Nanobody edits against the helical surface of FliT

The site on flagellar protein FliT from Escherichia coli posed a problem of mixed chemistry. Its helices present leucines, isoleucines and valines alongside charged side chains, so a binder has to cover nonpolar surface while accommodating groups that are costly to remove from water. The binder here was a nanobody (VHH). Structures and outcomes alike are in silico predictions, based on a model's assessment of the interface rather than on measurement.

Target sequence: MNNAPHLYFAWQQLVEKSQLMLRLATEEQWDELIASEMAYVNAVQEIAHLTEEVAPSTTMQEQLRPMLLLILDNESKVKQLLQIRMDELAKLVGQSSVQKSVLSAYGDQGGFVLAPQDNLF

Starting nanobody: EVQLVESGGGVVQPGGSLRLSCAASGFTSSDYIMYWYRQAAGIERELIASIRGDGPIIYVDSVKGRFTISRDNSENTMYLQMNSLRAEDTGLYYCAALLFDFDDSGRIKVEDYWGQGTLVTVSS

Co-folded model of the target and the binder:
Amino acid sequence: MNNAPHLYFAWQQLVEKSQLMLRLATEEQWDELIASEMAYVNAVQEIAHLTEEVAPSTTMQEQLRPMLLLILDNESKVKQLLQIRMDELAKLVGQSSVQKSVLSAYGDQGGFVLAPQDNLF
Amino acid sequence: EVQLVESGGGVVQPGGSLRLSCAASGFTSSDYIMYWYRQAAGIERELIASIRGDGPIIYVDSVKGRFTISRDNSENTMYLQMNSLRAEDTGLYYCAALLFDFDDSGRIKVEDYWGQGTLVTVSS
Repeated sequence: MNNAPHLYFAWQQLVEKSQLMLRLATEEQWDELIASEMAYVNAVQEIAHLTEEVAPSTTMQEQLRPMLLLILDNESKVKQLLQIRMDELAKLVGQSSVQKSVLSAYGDQGGFVLAPQDNLF
Repeated sequence: EVQLVESGGGVVQPGGSLRLSCAASGFTSSDYIMYWYRQAAGIERELIASIRGDGPIIYVDSVKGRFTISRDNSENTMYLQMNSLRAEDTGLYYCAALLFDFDDSGRIKVEDYWGQGTLVTVSS
């Protein structure tokens, strides 16, 4: 098949991976989200390779447009949810740094991370 | 013309550090999804980290806490600081940039760019 079935299937796979990532982020399944990132990126690259080999026709592009719109919307939502998660983690690291300072005042805790330039001096 | 050039690879002992650079030209890196990959001999390419525009950075578990990505937008350069290196970190390290969007005429645009890779060897 010289154009459509491989490319259309690759786009369907990308849509499914994009929706999986949004669901995982929404459900706060962060380890599974991180694990799915590699498959998502590989799916985008497969589409880039297939498109380089066989440029999609105007008709194929019309079929793909709703898929890209959905993927872009999902990506925007995933990016927002990840940002919220990263902000939450930053607060927890700050709280952990405060706890570490308290524990150091009473005894040696050792070795965790970090870079806490603020209260550990 | 879009180009990605990695540099900073070399030979280092276990426990050591290296800083890789991915210099981009021909686009602003905040407009693309950027990635670091690595590939050991005989193994599939492994995603290490992704950066979504100005947004969050995602690291895979094998490098969390040891590797840090930073960006210098004035030089359009992404850095990968690798600390506490282990033998299993040996491989060819690539940066990549992906964009999918619509162009001005509403046609689908999918672009991928890859660097040539820079070799990191962790050995005693």

Numbering runs sequentially along each chain, not by an antibody scheme. At the start, the nanobody's CDR3 loop lay against target W11, V44 and the stretch from Q61 to L72. CDR2 faced target E37, E75 and L82, and the framework reached target M38 and Q45. Each design made one edit to the incumbent, the best nanobody so far, and was compared with it.

Design 1, F100Y in CDR3, was computed to be probably unfavorable. The phenylalanine had rested against target V44, L68, I71 and L72. Tyrosine added hydrogen bonds to target Y40 and E75 but left L68, and the new bonds may not have repaid the cost of burying a hydroxyl. The starting nanobody remained the incumbent.

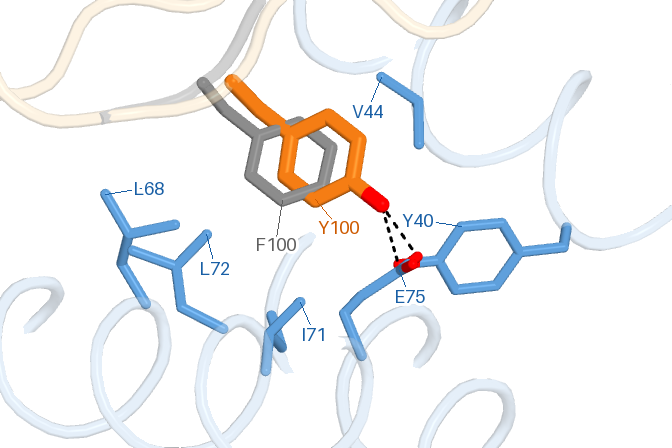
F100Y, with the old side chain in gray, the new one in orange, and target Y40, V44, L68, I71, L72 and E75 in blue. Dashes in these pictures mark polar contacts in a single prediction; the description keeps to bonds found in a majority of the models.

Design 2 made the edit P56W in CDR2, and predicted affinity was lower. Proline had lain against target L82 and M86. Tryptophan reached target E37, V78 and L82 in a shifted pose, and binder R52 lost its salt bridge to E37. The bulky ring plausibly intruded on that charge pair.

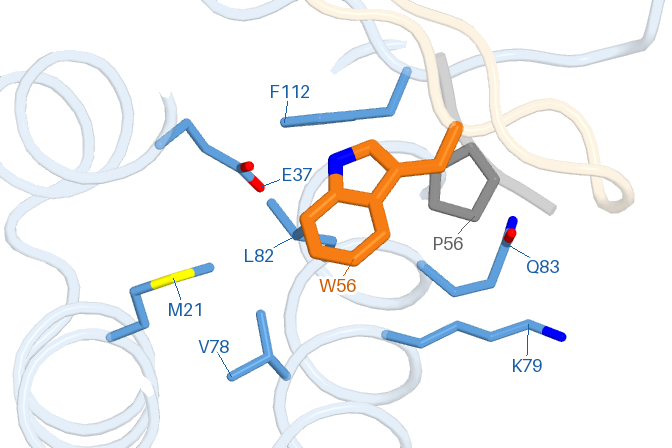
P56W among target E37, V78, K79, L82 and Q83.

Design 3, V110F in CDR3, was predicted to be tolerated, without gain. Valine had touched target W11, I47 and A48, whereas phenylalanine met target L72 and the C-terminal L114, A115 and P116. Because the nanobody adopted a different pose, the result said little about how a ring would fit the original site. The edit was not kept.

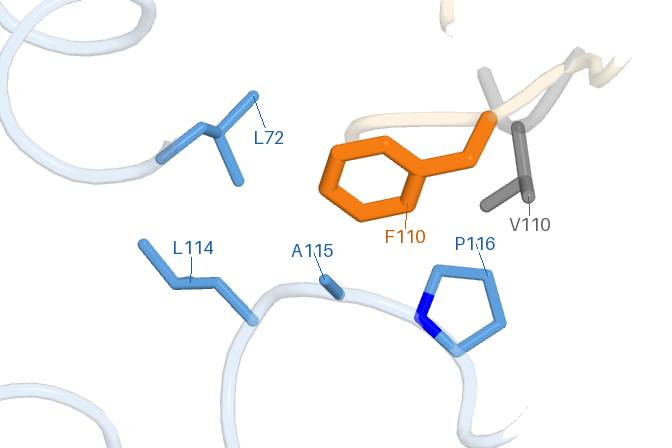
V110F with target L72, L114, A115 and P116, the old binder overlaid on the new pose.

Design 4, I33N in CDR1, was predicted to strengthen binding greatly. Isoleucine had only grazed target E75, while asparagine formed a hydrogen bond to it. An amide can donate to a carboxylate as a hydrocarbon cannot, which likely explained the gain. Nearby, binder Y35 picked up contact with target E37, although binder F102 lost target L72. This design became the incumbent.

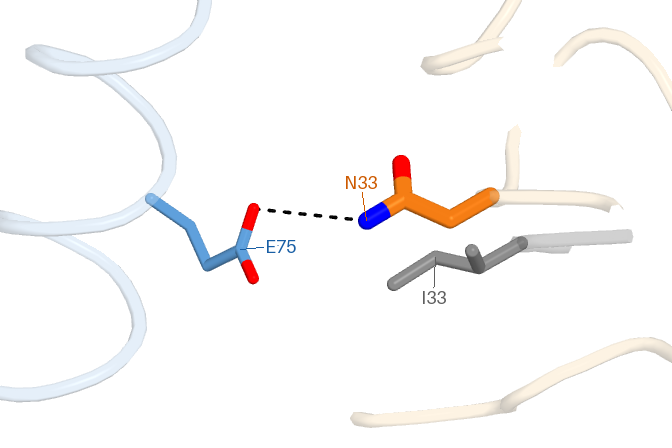
I33N beside target E75.

Design 5, L98K in CDR3, was predicted to be severely damaging. Leucine had covered target V41 and V44. With lysine, the nanobody could not be placed reliably, so no new contacts could be read. A reasonable inference was that a charged amine is poorly accommodated against these valines.

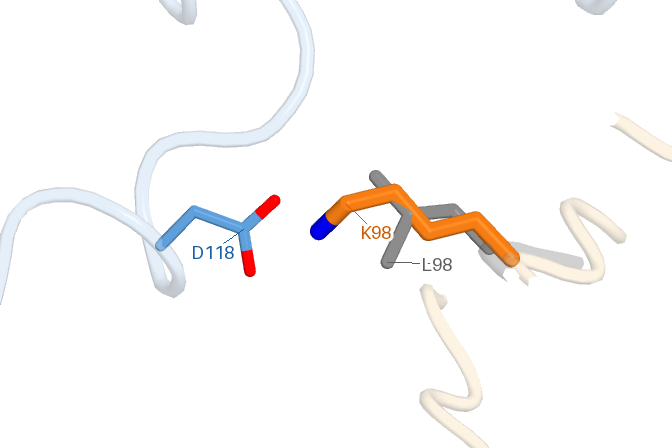
L98K with target D118, the old binder overlaid on the new pose.

Design 6 tried F100Y with binder N33 now present, and predicted affinity was essentially unchanged. Tyrosine again hydrogen-bonded to target Y40 and E75, this time retaining L68. Elsewhere, binder Y35 lost target E37 and binder R52 lost target L82. The added polar contacts brought no net benefit, and F100 stayed.

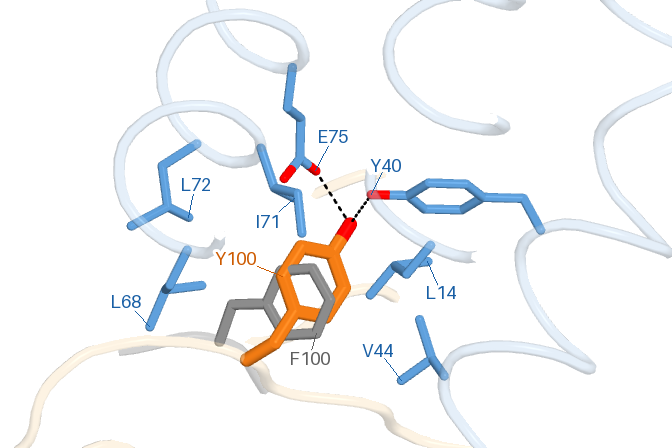
F100Y with target L14, Y40, V44, L68, I71, L72 and E75.

Design 7, D112L near the end of CDR3, was computed to be favorable. Aspartate had hydrogen-bonded to target Q45. Leucine gave up that bond, stayed against Q45 and reached target V41, while binder D31 gained a salt bridge to target K79. Covering a valine with hydrocarbon may have been worth more than a hydrogen bond that required partly desolvating a charge. The edit joined I33N in the incumbent.

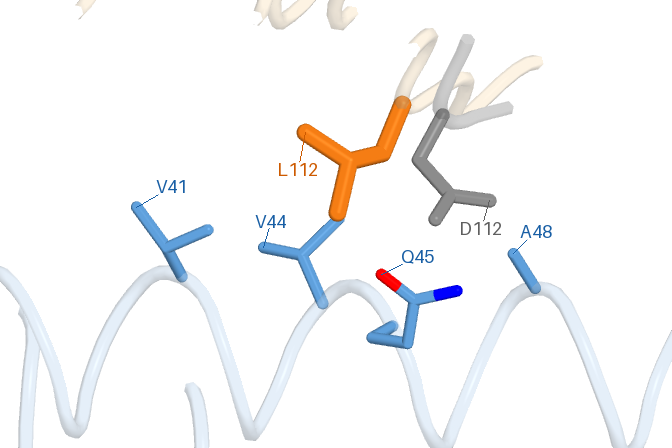
D112L next to target V41, V44, Q45 and A48.

Design 8 shortened a CDR3 side chain with L98V, which was predicted to be tolerated. Valine touched target V44 just as leucine had, though the pose shifted. Set beside the lysine result, this suggested that nonpolar character mattered more here than exact length. With nothing gained, L98 was retained.

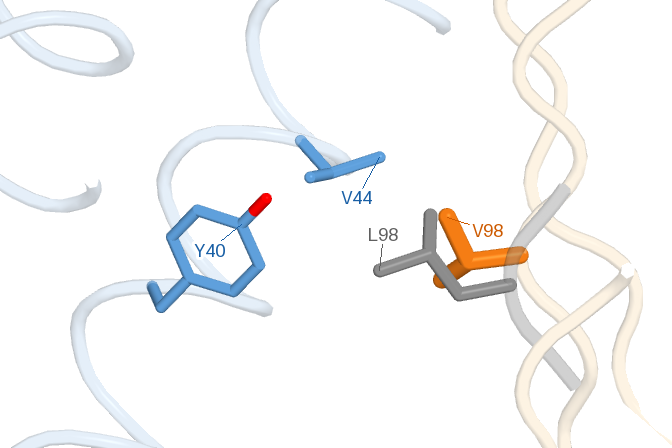
L98V beside target Y40 and V44.

Design 9, I58D in CDR2, was predicted to weaken binding. Isoleucine had nestled among target L33, I34 and L82, and aspartate kept only I34. The shorter, charged side chain presumably left this hydrophobic patch less well covered and found no partner for its carboxylate.

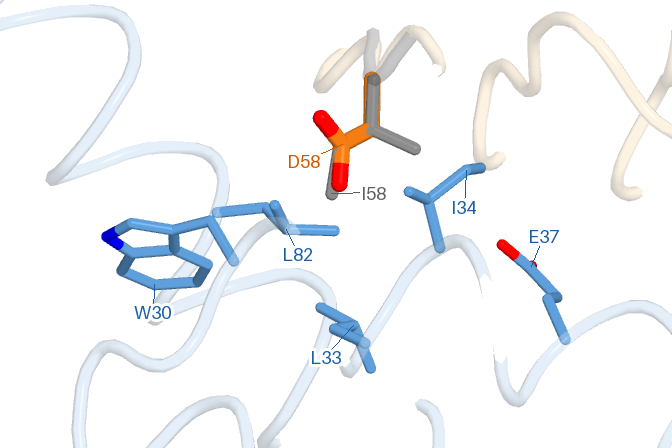
I58D with target W30, L33, I34, E37 and L82.

Design 10 put a ring at the same position with I58Y, and predicted affinity was much lower. Tyrosine held target I34 and L82 but not L33. Binder S50 lost its hydrogen bond to target E37, and framework residues Y37 and L47 lost target M38 and I34, respectively. The ring seemed too large to fit without disturbing its neighbors.

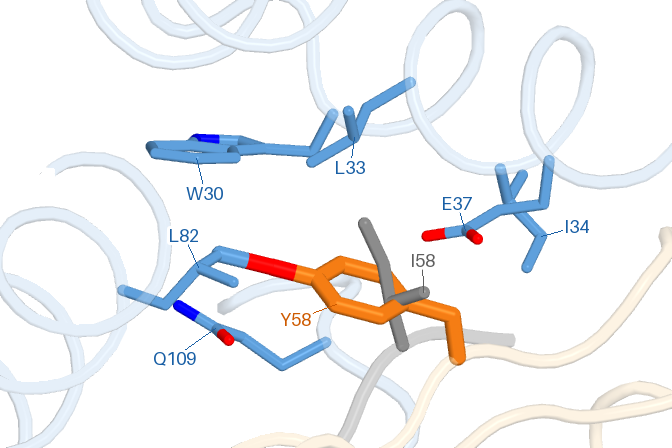
I58Y with target W30, L33, I34, E37, L82 and Q109.

Design 11, F100W in CDR3, was computed to be neutral. Tryptophan extended to target W11 and hydrogen-bonded to target Y40, but it left I71, and the bond between binder N33 and target E75 disappeared. The gains and losses may have canceled. The incumbent stood.

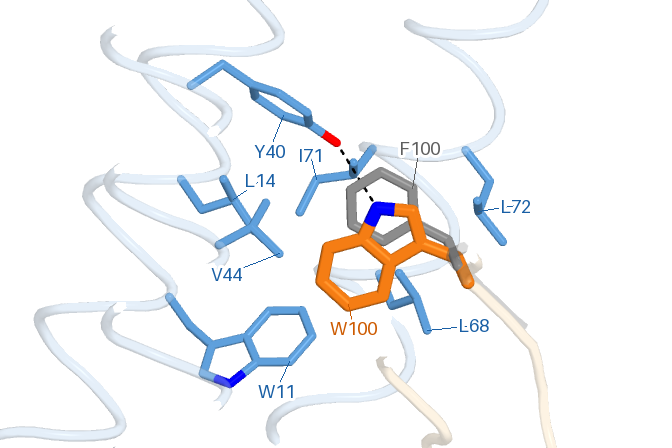
F100W among target W11, L14, Y40, V44, L68, I71 and L72.

Design 12, I58W in CDR2, was computed to be strongly unfavorable. Tryptophan kept target I34 but exchanged L33 and L82 for the terminal F121. The pose shifted, and binder Y37 and L47 lost the same contacts as with tyrosine. Together, the edits at position 58 pointed to a need for both a nonpolar side chain and a compact shape.

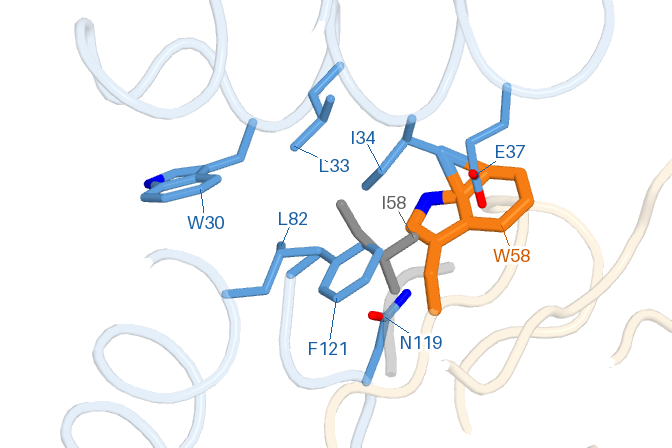
I58W with target W30, L33, I34, L82 and F121.

Design 13 enlarged a CDR3 ring with F102W, and predicted affinity was slightly lower. Phenylalanine had lain along target R65, L68 and L69, and tryptophan traded R65 for L72. In the shifted pose, binder L47 lost target I34 and binder I58 lost target L33, so the small cost may have arisen far from the edit.

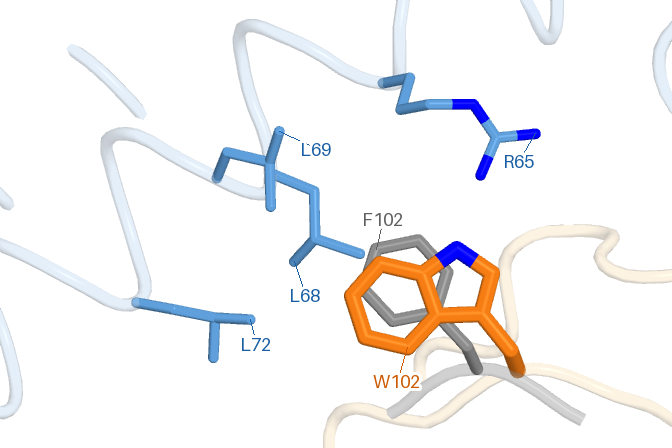
F102W alongside target R65, L68, L69 and L72.

Design 14, I57T in CDR2, was predicted to be advantageous. Isoleucine had only brushed target M86, and threonine was similarly remote from target R85 and M86. Nothing else changed in the contacts, which did not explain the gain. The edit was carried forward with I33N and D112L as the new incumbent.

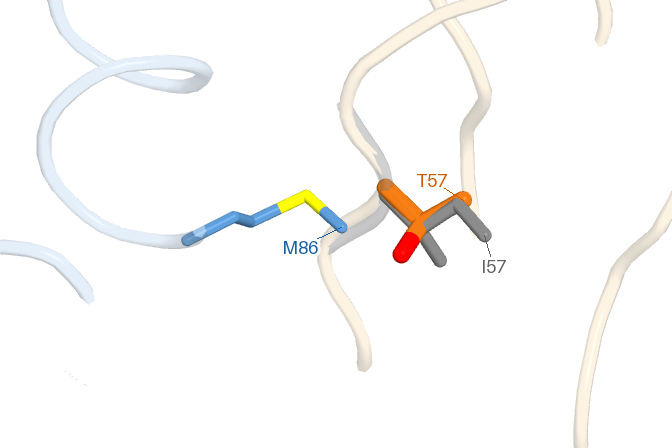
I57T near target M86.

Design 15, V110M in CDR3, left predicted affinity about level. Valine had touched only target W11, while the longer, flexible methionine also reached L14, V44 and I47. Binder F100 lost target L14, however, so some of the new packing may simply have replaced old packing. Valine was kept.

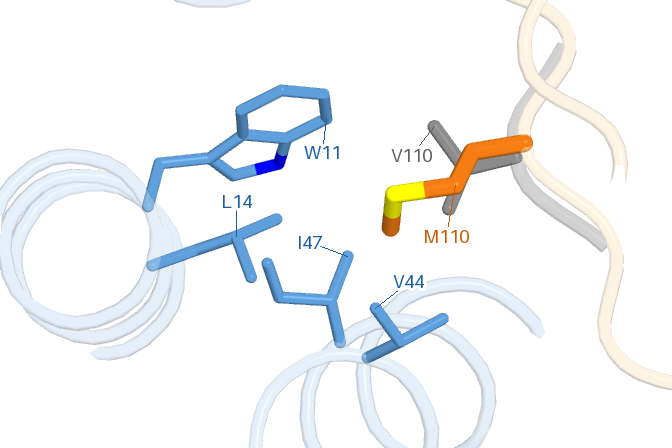
V110M with target W11, L14, V44 and I47.

Design 16, F102Q in CDR3, was predicted to be tolerated. Of the ring's contacts with target R65, L68 and L69, glutamine preserved only L68. Binder T57 and Y59 gained hydrogen bonds to the target backbone at Q109 and G110, which may have compensated. An aromatic residue appeared dispensable here, but the incumbent was unchanged.

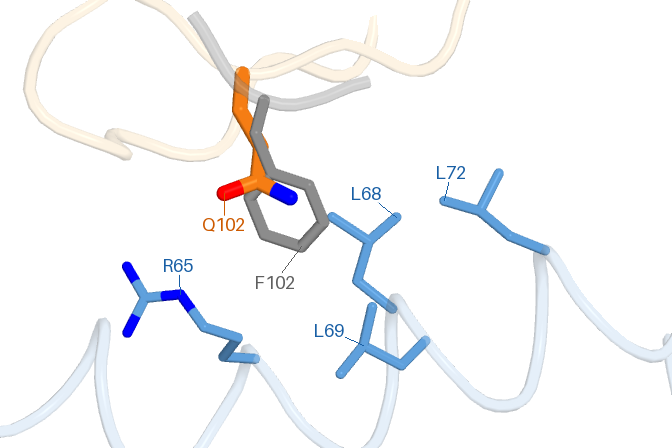
F102Q alongside target R65, L68, L69 and L72.

Design 17 applied F100Y to the current incumbent and was computed to make little difference. The hydroxyl bonded to target Y40 but not to E75, and the ring lost target L14 and V44. Again a hydrogen bond at this position seemed at best to offset its costs, and the edit was dropped.

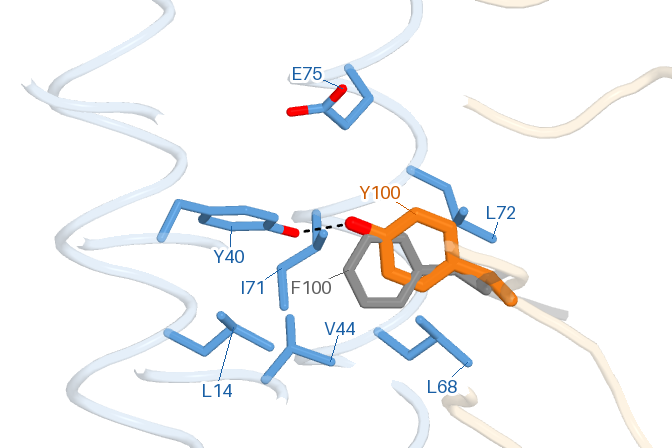
F100Y amid target L14, Y40, V44, L68, I71, L72 and E75.

Design 18, G53W in CDR2, was predicted to be damaging. Tryptophan, like glycine, scarcely reached target K79, whose salt bridge passed from binder D31 to binder D54. Binder Y35 lost target E37, and binder R52 lost target V78. The added bulk probably disturbed the loop's surroundings while supplying no real packing of its own.

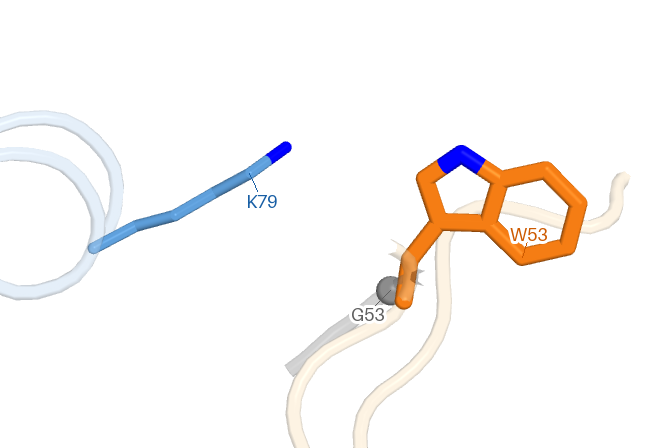
G53W near target K79.

Design 19, I108V in CDR3, was predicted neither to strengthen nor to weaken binding. Valine preserved the packing against target W11, L64 and L68, as well as the backbone hydrogen bond to target Q61. The extra carbon of isoleucine apparently contributed little, and the incumbent was retained.

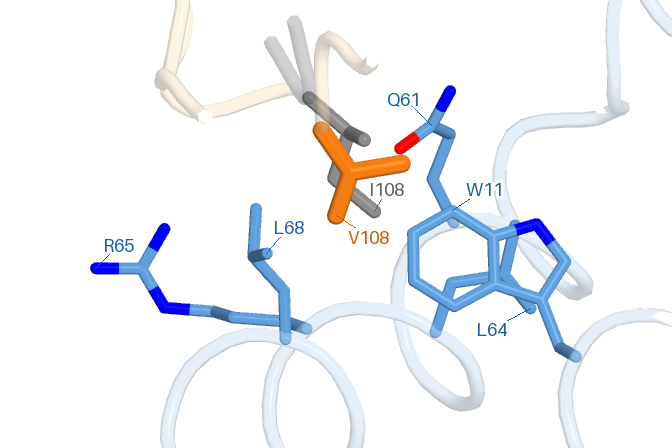
I108V with target W11, Q61, L64, R65 and L68.

The best nanobody overall was design 14, carrying I33N, I57T and D112L. Its predicted affinity was far higher than that of the start, and its interface was modelled with confidence.

Final sequence: EVQLVESGGGVVQPGGSLRLSCAASGFTSSDYNMYWYRQAAGIERELIASIRGDGPTIYVDSVKGRFTISRDNSENTMYLQMNSLRAEDTGLYYCAALLFDFDDSGRIKVELYWGQGTLVTVSS

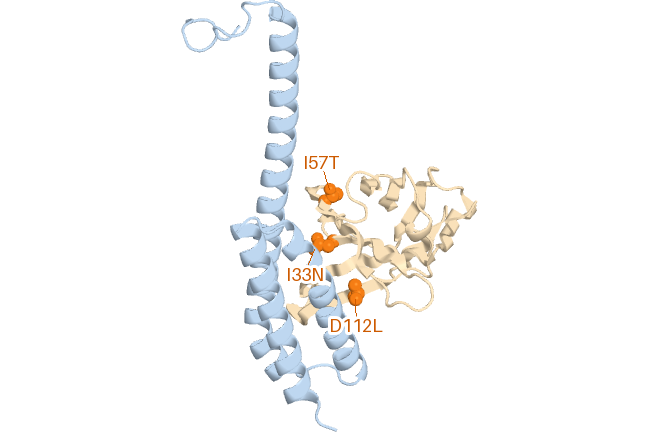
The whole final complex, with FliT in pale blue, the nanobody in pale orange, and the side chains from I33N, I57T and D112L as orange spheres.

The predictions favored a binder that met FliT's charges with polar partners and its hydrophobic patches with nonpolar side chains of suitable size. The largest gain came from a small hydrogen-bond donor at binder position 33, facing target E75. Around it, binder R52 paired with target E37 and E75, binder S50 bonded to target E37, and binder D31 paired with target K79, though these positions were never edited. Threonine was preferred to isoleucine at the peripheral position 57, for reasons that remained unclear.

For the nonpolar surface, the predictions favored isoleucine at binder position 58 against target L33, I34 and L82, leucine or valine at 98 against target V44, and leucine over aspartate at 112 beside target V41. An aromatic ring at binder position 100 covered the patch around target L68, I71 and L72, and phenylalanine was sufficient. Either isoleucine or valine served at 108, while 110 accepted methionine and 102 accepted glutamine.

The predictions disfavored charge on the hydrophobic patches, as with aspartate at binder position 58 or lysine at 98, and large rings at CDR2 positions 53, 56 and 58. Tryptophan at 102 carried a slight penalty too. Added contacts alone did not ensure higher predicted affinity, since extra hydrogen bonds at 100 and extra packing at 110 brought no gain.